The target is Excinuclease ABC subunit C from Sphingomonadaceae, possibly a single domain of it.

Target sequence: MKRAYLYIMTNKPFGTLYIGMTNTLPARIFQHKNGTGSDFCRKNGLDRLVYIEEYSSPHEAIRREKAMKAWKRRWKTDLIIKANPGWRDLWDDLNA

Starting nanobody, numbered sequentially along the chain: EVQLVESGGGLVQAGGSLRLSCVASGIRLRFVVMAWYRQPPGNERDWVATIFLRLTNYADSVKGRFTVSRDNAKNTLYLQMNSLEPEDTATYYCWDNRHEIWGQGTLVTVSS

The two are predicted to dock like this:
Amino acid sequence: MKRAYLYIMTNKPFGTLYIGMTNTLPARIFQHKNGTGSDFCRKNGLDRLVYIEEYSSPHEAIRREKAMKAWKRRWKTDLIIKANPGWRDLWDDLNA
Amino acid sequence: EVQLVESGGGLVQAGGSLRLSCVASGIRLRFVVMAWYRQPPGNERDWVATIFLRLTNYADSVKGRFTVSRDNAKNTLYLQMNSLEPEDTATYYCWDNRHEIWGQGTLVTVSS
């Protein structure tokens, strides 16, 4: 069964946030880290994966992505801090 | 629908150990921020521990004595409680931060 993922990239703690959605999470994060993902991530140096949500369908992930893009910045940073208070790059957790 | 069912509570002597379980259905726990809370008799619910992926955090009062963990294959959250004290007496709840859902709770009583 195919899963969909909502994720947040940043450049530093409390930095610029990029919200994305993909069905191929490791491959997409690798693209962002290598500068072949979104232009926004490349231009702003957003290479740190700091938050992930998993969904059973792409429709649920799209709904969440749209909602979260409309959130106040404080709500997005609070969400990240609750899950990942150190703002650690979660890349290695995908490969473990 | 997401459901959380806690179990493993009971009566234990001070200094003893107990492992609580929280079985989830309707959601896979791997990428969910999960937490344990406890409610001592006549008091508010207090945060105990949080887990997300391999990241864990604990309240100061339980650090070094409690360990939160997750078994993704069983879709189950655990709380290992060691060196229990009478002050650990409470109803323990697991919490799904994404859906803002509580389990029904499991009672832990620590006797002196």
């Amino acid at each position: 069964m195919k899963r969909a993922y909502l994720y947040i990239m940043t450049n530093k703690p409390f930095g610029t946030l990029y919200i994305g959605m993909t069905n191929t999470l490791p491959a997409r994060i690798f693209q962002h880290k290598n500068g072949t993902g979104s232009d926004f991530c490349r231009k702003n140096g957003l290479d740190r994966l700091v938050y992930i949500e998993e969904y059973s369908s792409p429709h649920e992930a799209i709904r969440r992505e749209k909602a979260m893009k409309a959130w106040k910045r404080r709500w997005k940073t609070d969400l990240i801090i609750k899950a990942n208070p150190g703002w650690r790059d979660l890349w290695d957790d995908l490969n473990a | 629908e997401v459901q959380l069912v806690e179990s493993g509570g009971g009566l234990v002597q001070a200094g003893g150990s107990l492992r609580l379980s929280c079985v989830a259905s309707g959601i896979r726990l791997r990428f969910v921020v999960m937490a344990w809370y406890r409610q001592p008799p006549g008091n508010e619910r207090d945060w105990v521990a949080t887990i997300f992926l391999r990241l864990t955090n604990y309240a100061d009062s339980v650090k070094g004595r409690f360990t939160v963990s997750r078994d993704n294959a069983k879709n189950t959250l655990y709380l290992q409680m060691n060196s229990l004290e009478p002050e650990d007496t409470a109803t323990y709840y697991c919490w799904d931060n994404r859906h803002e859902i509580w389990g029904q709770g499991t009672l832990v009583t620590v006797s002196s």

None of these binders has been made or tested; all structures and binding effects are computed predictions.

The first candidate puts histidine in place of Phe31 and tyrosine in place of Phe52 on the binder. Its predicted affinity stands far below that of the starting design, and no reliable pose emerges. Phe31, in CDR1, packs against the target's Tyr5, Ile52 and Glu54; Phe52, in CDR2, against its Tyr51, Ile52, Ala83 and Leu90. Both substitutions bring polar atoms onto a largely hydrophobic surface, and either could be responsible.

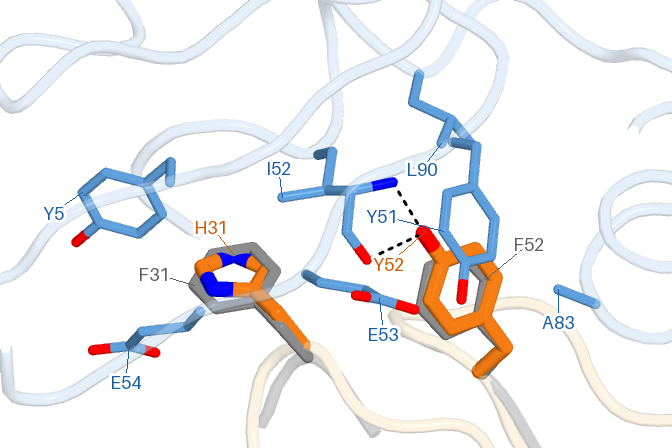
Tyrosine for Phe52 and histidine for Phe31 near the target's Tyr5, Tyr51, Ile52 and Ala83, with old side chains gray, new ones orange and target residues blue. Dashes in these pictures mark polar contacts in a single prediction; the text follows the consensus of the predictions, so the two can differ.

With threonine in place of Asn57 and leucine in place of Arg98, contact with the target is predicted to strengthen. Position 57 keeps its packing on the target's Pro85. In CDR3, Arg98 gives up a hydrogen bond to the target's Glu54 backbone and packing on Tyr55, while leucine only grazes Glu53, Tyr55 and Arg64. These contacts do not explain the gain. This candidate becomes the running best.

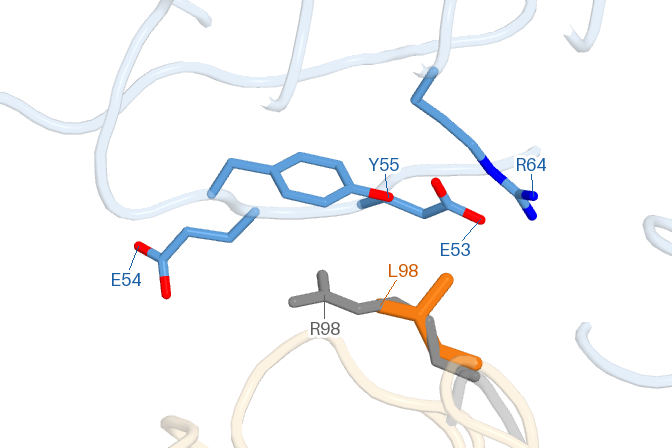
Leucine for Arg98 beside the target's Glu53, Glu54, Tyr55 and Arg64.

Should glutamine be adopted in place of Arg28 and tryptophan in place of Phe52, the target is expected to be held far more weakly. No dependable pose is found. Arg28 in CDR1 forms a salt bridge with the target's Glu54, despite lying against the like-charged Arg3. Neutral glutamine cannot make that bridge, and tryptophan may be too bulky for the site of Phe52.

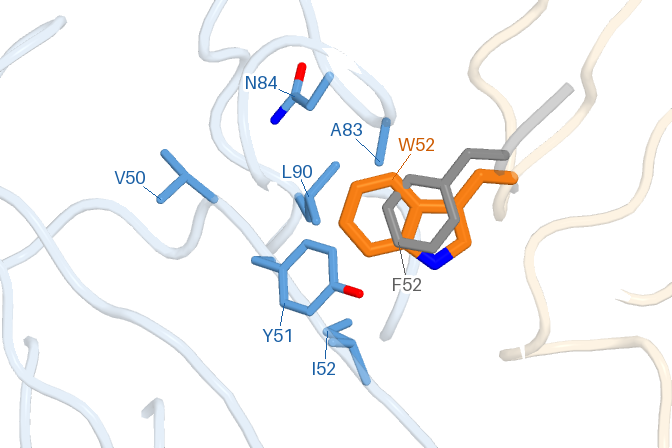
Tryptophan for Phe52 among the target's Tyr51, Ile52, Ala83 and Leu90.

The next candidate carries isoleucine in place of both Val33 and Leu55; predicted affinity increases relative to the running best. Val33 touches only the target's Ala83, whereas the longer isoleucine also reaches Tyr51 and Lys82. Position 55 stays on the target's Asn84 but leaves Arg88. Fuller hydrophobic packing may help, though the credit cannot be divided. Both substitutions are kept.

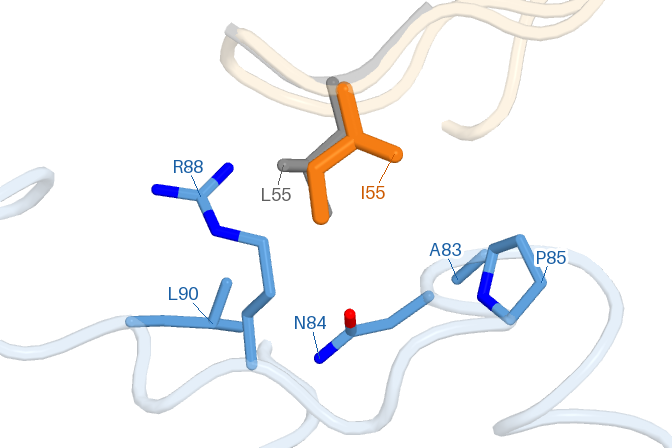
Isoleucine for Leu55 near the target's Asn84 and Arg88.

After histidine in place of Arg28 and leucine in place of Phe52, computed affinity stands far below that of the running best. The binder has no settled pose. Mostly uncharged histidine is a poor partner for the target's Glu54, and leucine lacks the flat ring that lies against Tyr51, Ile52 and Ala83. Either loss could matter.

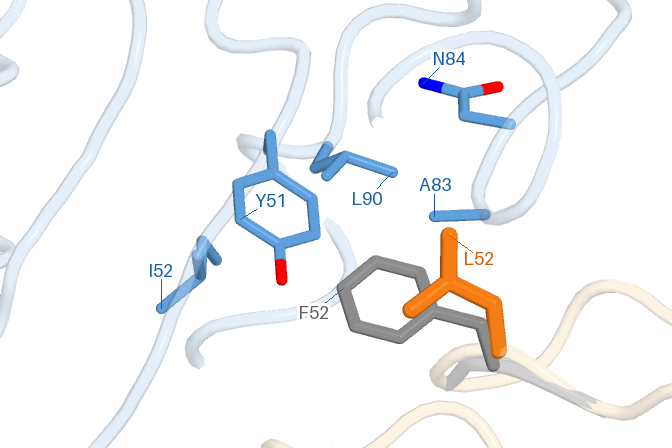
Leucine for Phe52, laid onto the earlier design's pose, near the target's Tyr51, Ile52 and Ala83.

When serine in place of Arg30, leucine in place of Phe52, tryptophan in place of Leu53 and lysine in place of Ile55 are applied together, predicted binding weakens greatly. Again the pose is unresolved. Arg30 hydrogen-bonds to the target's backbone at Asp93, Leu94 and Ala96, a reach serine probably lacks. The other substitutions disturb CDR2 packing, including that of Leu53 on the target's Leu90 and Asp93. No single cause can be picked out.

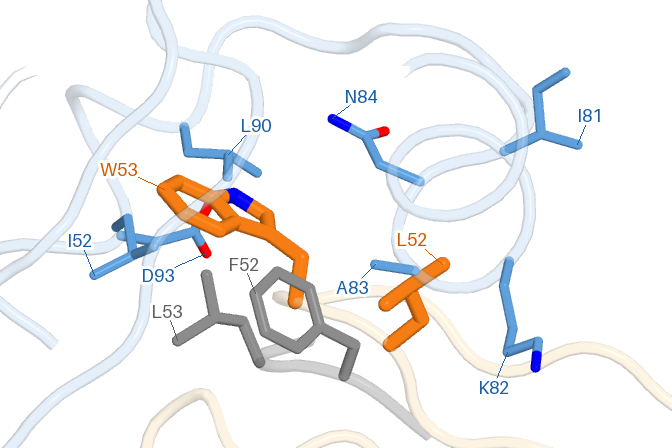
Tryptophan for Leu53 and leucine for Phe52, laid onto the earlier design's pose, near the target's Ile52, Leu90 and Asp93.

With leucine in place of Thr56, aspartate in place of Thr57, leucine in place of Asn97 and valine in place of Leu98, the modelled hold on the target is far weaker. Position 56 makes no lasting contact either way, and Asp57 only brushes the target's Pro85. Leu97 packs on the target's Lys82 without asparagine's hydrogen bond, Ile33 loses Lys82, and Val98 settles on Glu53. A charge beside the nonpolar proline ring is one plausible cost.

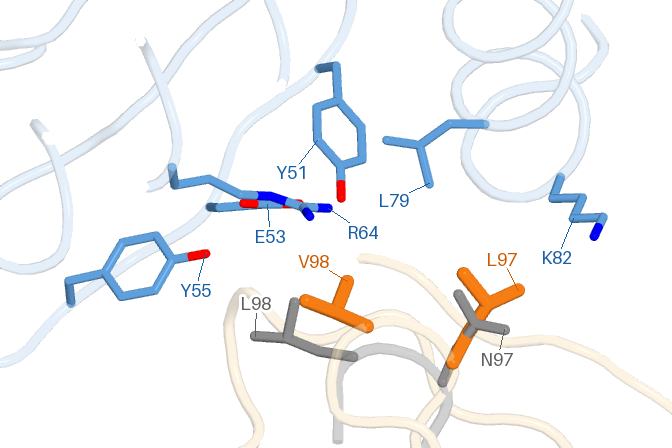
Valine for Leu98 and leucine for Asn97 near the target's Glu53 and Lys82.

Another candidate has alanine in place of Val32, leucine in place of Asn97, proline in place of Leu98 and arginine in place of His99; predicted affinity rises above the running best. Arg99 hydrogen-bonds to the target's Glu54 backbone, where histidine had no steady contact. Pro98 packs on the target's Glu53 and may stiffen CDR3. Leu97 again rests on Lys82, so it is tolerable in this setting, while position 32 stays clear of the target. Although Arg30 loses its bond to Asp93 and Ile33 its contact with Lys82, all four substitutions carry forward.

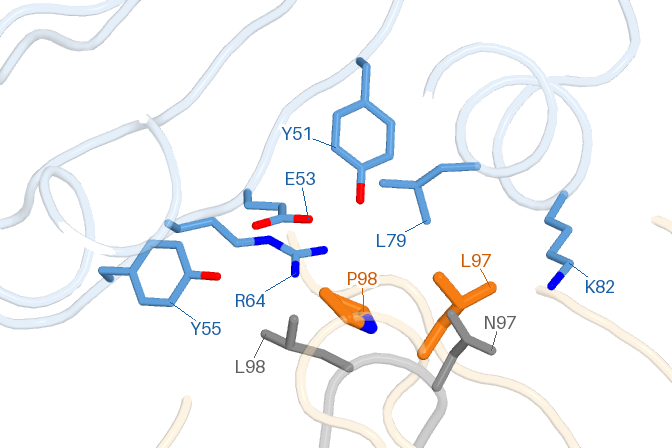
Proline for Leu98 and leucine for Asn97 near the target's Glu53 and Lys82.

Predicted affinity after phenylalanine in place of Arg54 and proline in place of Ile55 stands far below that of the running best. The binder's Arg54 forms a salt bridge with the target's Asp93, which phenylalanine trades for packing on Arg88 and Leu90. Proline abandons the target's Asn84 and Arg88, where Ile55 now rests, and Phe52 loses Tyr51, suggesting a distorted CDR2.

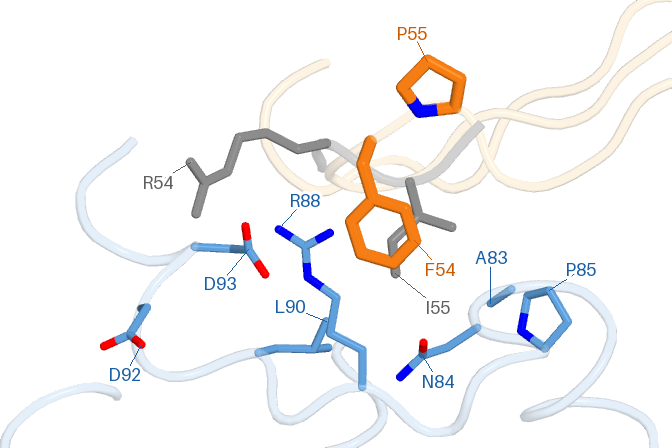
Phenylalanine for Arg54 and proline for Ile55 near the target's Asn84, Arg88, Leu90 and Asp93.

When lysine in place of both Arg30 and Arg54, isoleucine in place of Thr50 and valine in place of Ile55 are applied, modelled contact weakens sharply. Lys30 loses the hydrogen bond to the target's Leu94 backbone, and Lys54 touches Asp93 without a salt bridge. Val55 keeps only Arg88, position 50 still just skims Lys82, and Phe31 and Thr57 lose Leu94 and Pro85 respectively. Charge alone seems not to replace arginine's reach and hydrogen-bonding geometry.

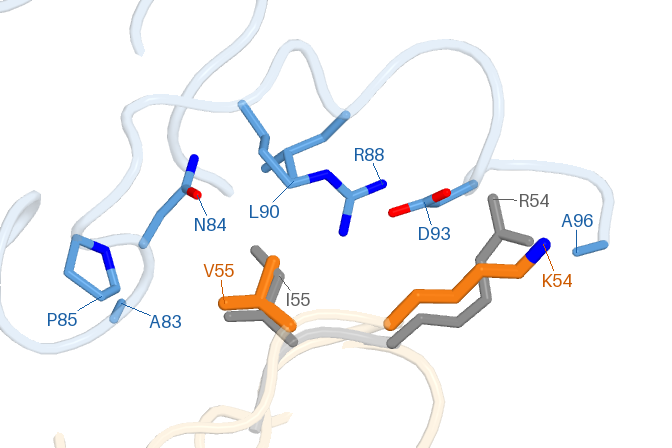
Valine for Ile55 and lysine for Arg54 near the target's Asn84, Arg88 and Asp93.

Should histidine be adopted in place of Leu53 and isoleucine in place of Arg99, the predicted grip becomes far weaker. No convincing pose remains. Histidine brings a polar ring to where leucine meets the target's Leu90 and Asp93, and isoleucine's side chain cannot hydrogen-bond to the Glu54 backbone.

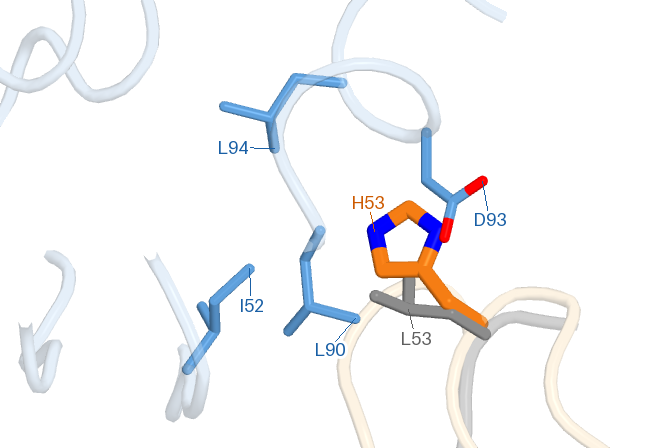
Histidine for Leu53 near the target's Leu90 and Asp93.

Next comes lysine in place of Arg28 with glycine in place of Pro98; computed affinity decreases steeply relative to the running best. The pose is uncertain. Lysine keeps the charge but may pair less well with the target's Glu54, while glycine removes the ring that packs on Glu53 and probably loosens CDR3.

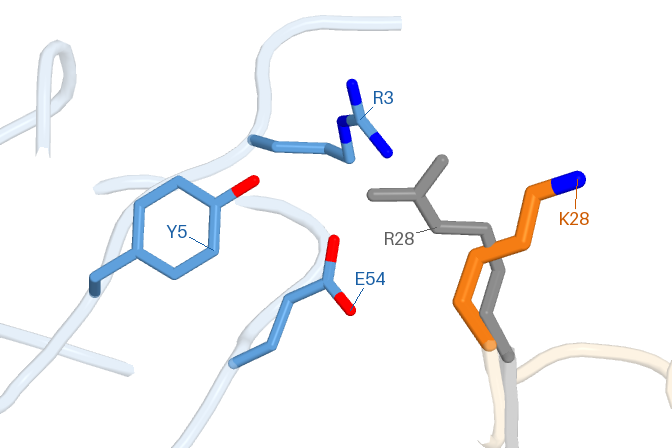
Lysine for Arg28 near the target's Arg3, Tyr5 and Glu54.

With leucine in place of Phe31 and tyrosine in place of Leu97, predicted affinity stands far below that of the running best. Leu31 keeps the target's Tyr5 and Glu54 but misses Ile52 and Leu94, and Phe52 loses Tyr51. Tyr97 packs on Lys82 just as leucine does, so the visible losses point to thinner packing around the binder's phenylalanines.

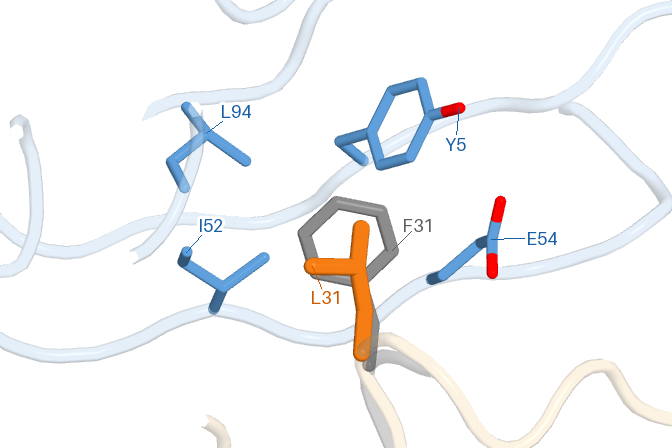
Leucine for Phe31 among the target's Tyr5, Ile52, Glu54 and Leu94.

When valine in place of Ile33 and glutamine in place of Glu100 are applied, binding is expected to persist about unchanged. Valine keeps the target's Ala83 and loses Tyr51, while position 100 has no stable contact in either form. Isoleucine's extra reach therefore seems to matter little here. The running best stays, with Ile33.

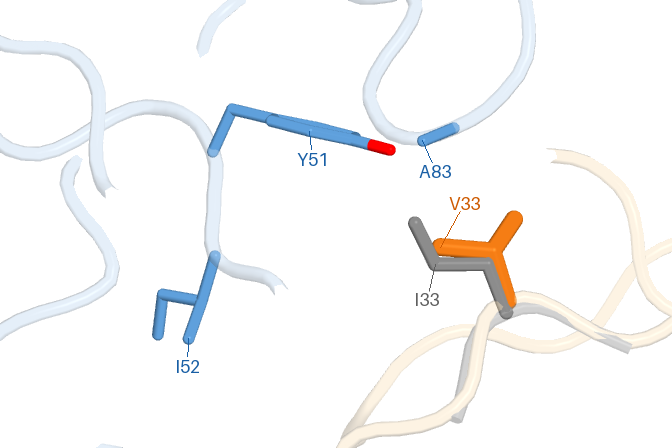
Valine for Ile33 near the target's Tyr51 and Ala83.

Should valine in place of Ile33 be paired with isoleucine in place of Pro98, the target is predicted to be held more weakly. Ile98 still packs on the target's Glu53, but Arg30 and Arg99 lose their hydrogen bonds to its backbone. Since Val33 has just been tolerated, position 98 is the likelier cause, perhaps because proline helps position Arg99.

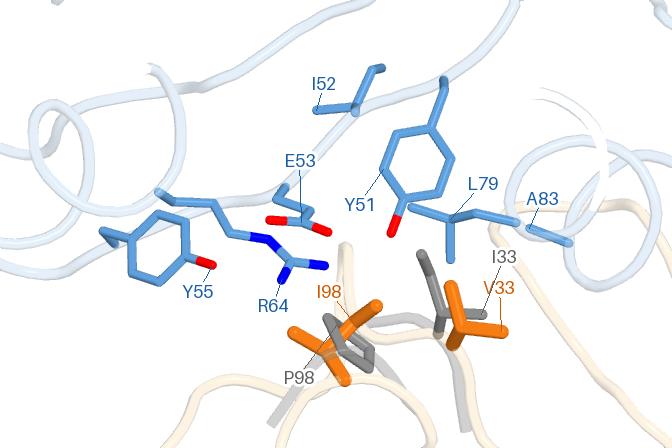
Isoleucine for Pro98 and valine for Ile33 near the target's Tyr51, Glu53 and Ala83.

This candidate has threonine in place of Ile55, leucine in place of Thr56, asparagine in place of Thr57 and valine in place of Pro98; predicted affinity decreases relative to the running best. Thr55 exchanges packing on the target's Asn84 and Arg88 for a hydrogen bond to Arg88. Position 56 stays out of contact, Asn57 keeps Pro85, Val98 keeps Glu53, and Arg54 gains packing and a backbone hydrogen bond with Asp93. The new bonds apparently do not repay the lost packing or loop stiffness.

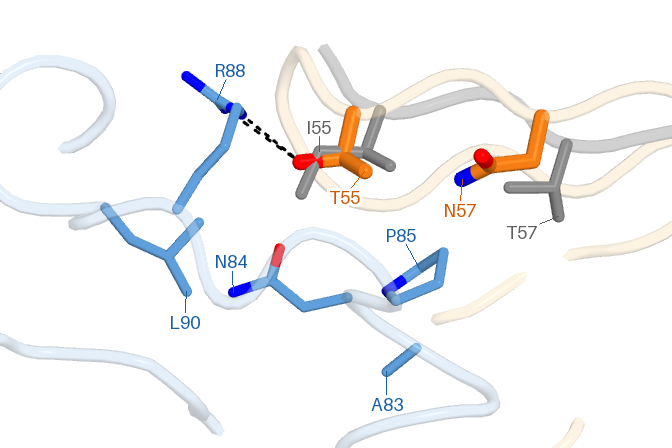
Threonine for Ile55 and asparagine for Thr57 near the target's Asn84, Pro85 and Arg88.

Modelled affinity after arginine in place of Phe31 and valine in place of Leu53 stands far below that of the running best. Arg31 leaves the target's Tyr5, Ile52 and Glu54, keeping Leu94 and bonding to its backbone as Arg30 loses that bond. The shorter Val53 keeps the target's Asp93 but not Leu90, and Phe52 picks up Asn84. Both substitutions give up hydrophobic contact.

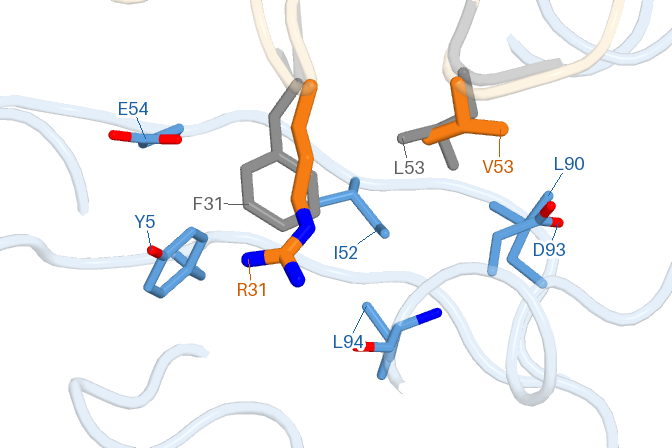
Arginine for Phe31 and valine for Leu53 near the target's Tyr5, Ile52, Leu90 and Leu94.

When valine in place of Ile33 and aspartate in place of Leu97 are applied, predicted binding weakens greatly. Val33 again loses the target's Tyr51, which cost little before, so suspicion falls on Asp97, even though it forms a salt bridge with the target's Lys82. Stripping water from a carboxylate may cost more than the bridge returns.

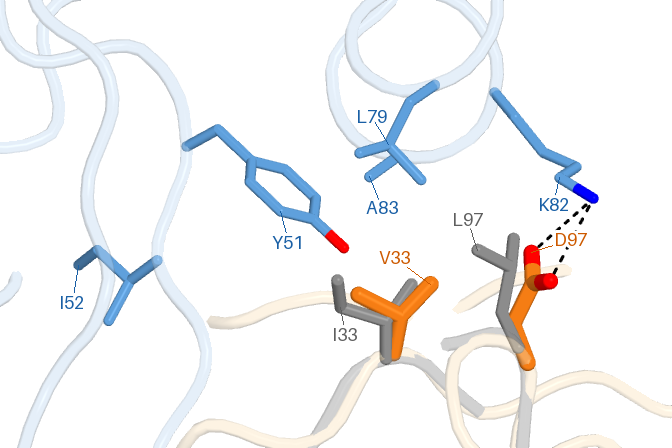
Valine for Ile33 and aspartate for Leu97 near the target's Tyr51, Lys82 and Ala83.

With valine in place of Leu53 and leucine in place of Arg99, the target is expected to be held more weakly. Val53 again misses the target's Leu90 while Phe52 gains Asn84, and Leu99 loses the bond to the Glu54 backbone. The drop is milder than when Val53 accompanied Arg31, suggesting that replacing Phe31 contributed heavily there.

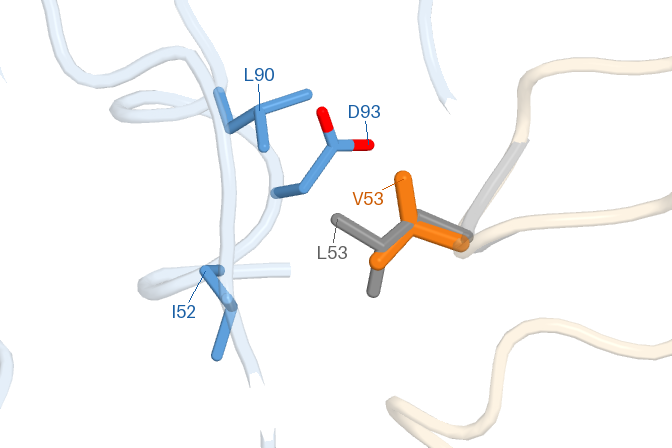
Valine for Leu53 near the target's Leu90 and Asp93.

The best design overall carries Ala32, Ile33, Ile55, Thr57, Leu97, Pro98 and Arg99. It is predicted to bind far better than the start, with a confidently modelled interface.

Final sequence: EVQLVESGGGLVQAGGSLRLSCVASGIRLRFAIMAWYRQPPGNERDWVATIFLRITTYADSVKGRFTVSRDNAKNTLYLQMNSLEPEDTATYYCWDLPREIWGQGTLVTVSS

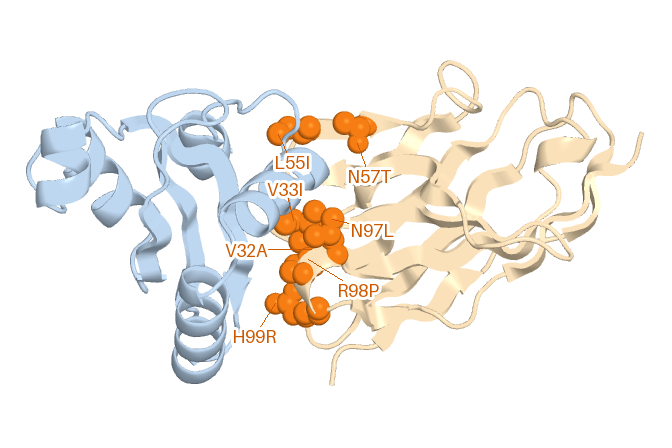
The final complex, with the target pale blue, the binder pale orange and side chains that differ from the start as orange spheres.

The predictions favor a hydrophobic center: binder phenylalanines at 31 and 52 over the target's Tyr5, Tyr51, Ile52, Ala83, Leu90 and Leu94, with Leu53 reaching Leu90. Around it they favor arginines, with 28 and 54 forming salt bridges to the target's Glu54 and Asp93, and 30 and 99 bonding to its backbone at Leu94 and Glu54. At the edges they favor isoleucine or valine at 33 on the target's Ala83, isoleucine at 55 on Asn84 and Arg88, threonine at 57 on Pro85, leucine at 97 on Lys82 and proline at 98 on Glu53.

They disfavor resizing either phenylalanine or making it polar, replacing Leu53 or Pro98, swapping the arginines even for lysine, and putting aspartate at 57 or 97. Because the substitutions always come in groups, these preferences remain inferences.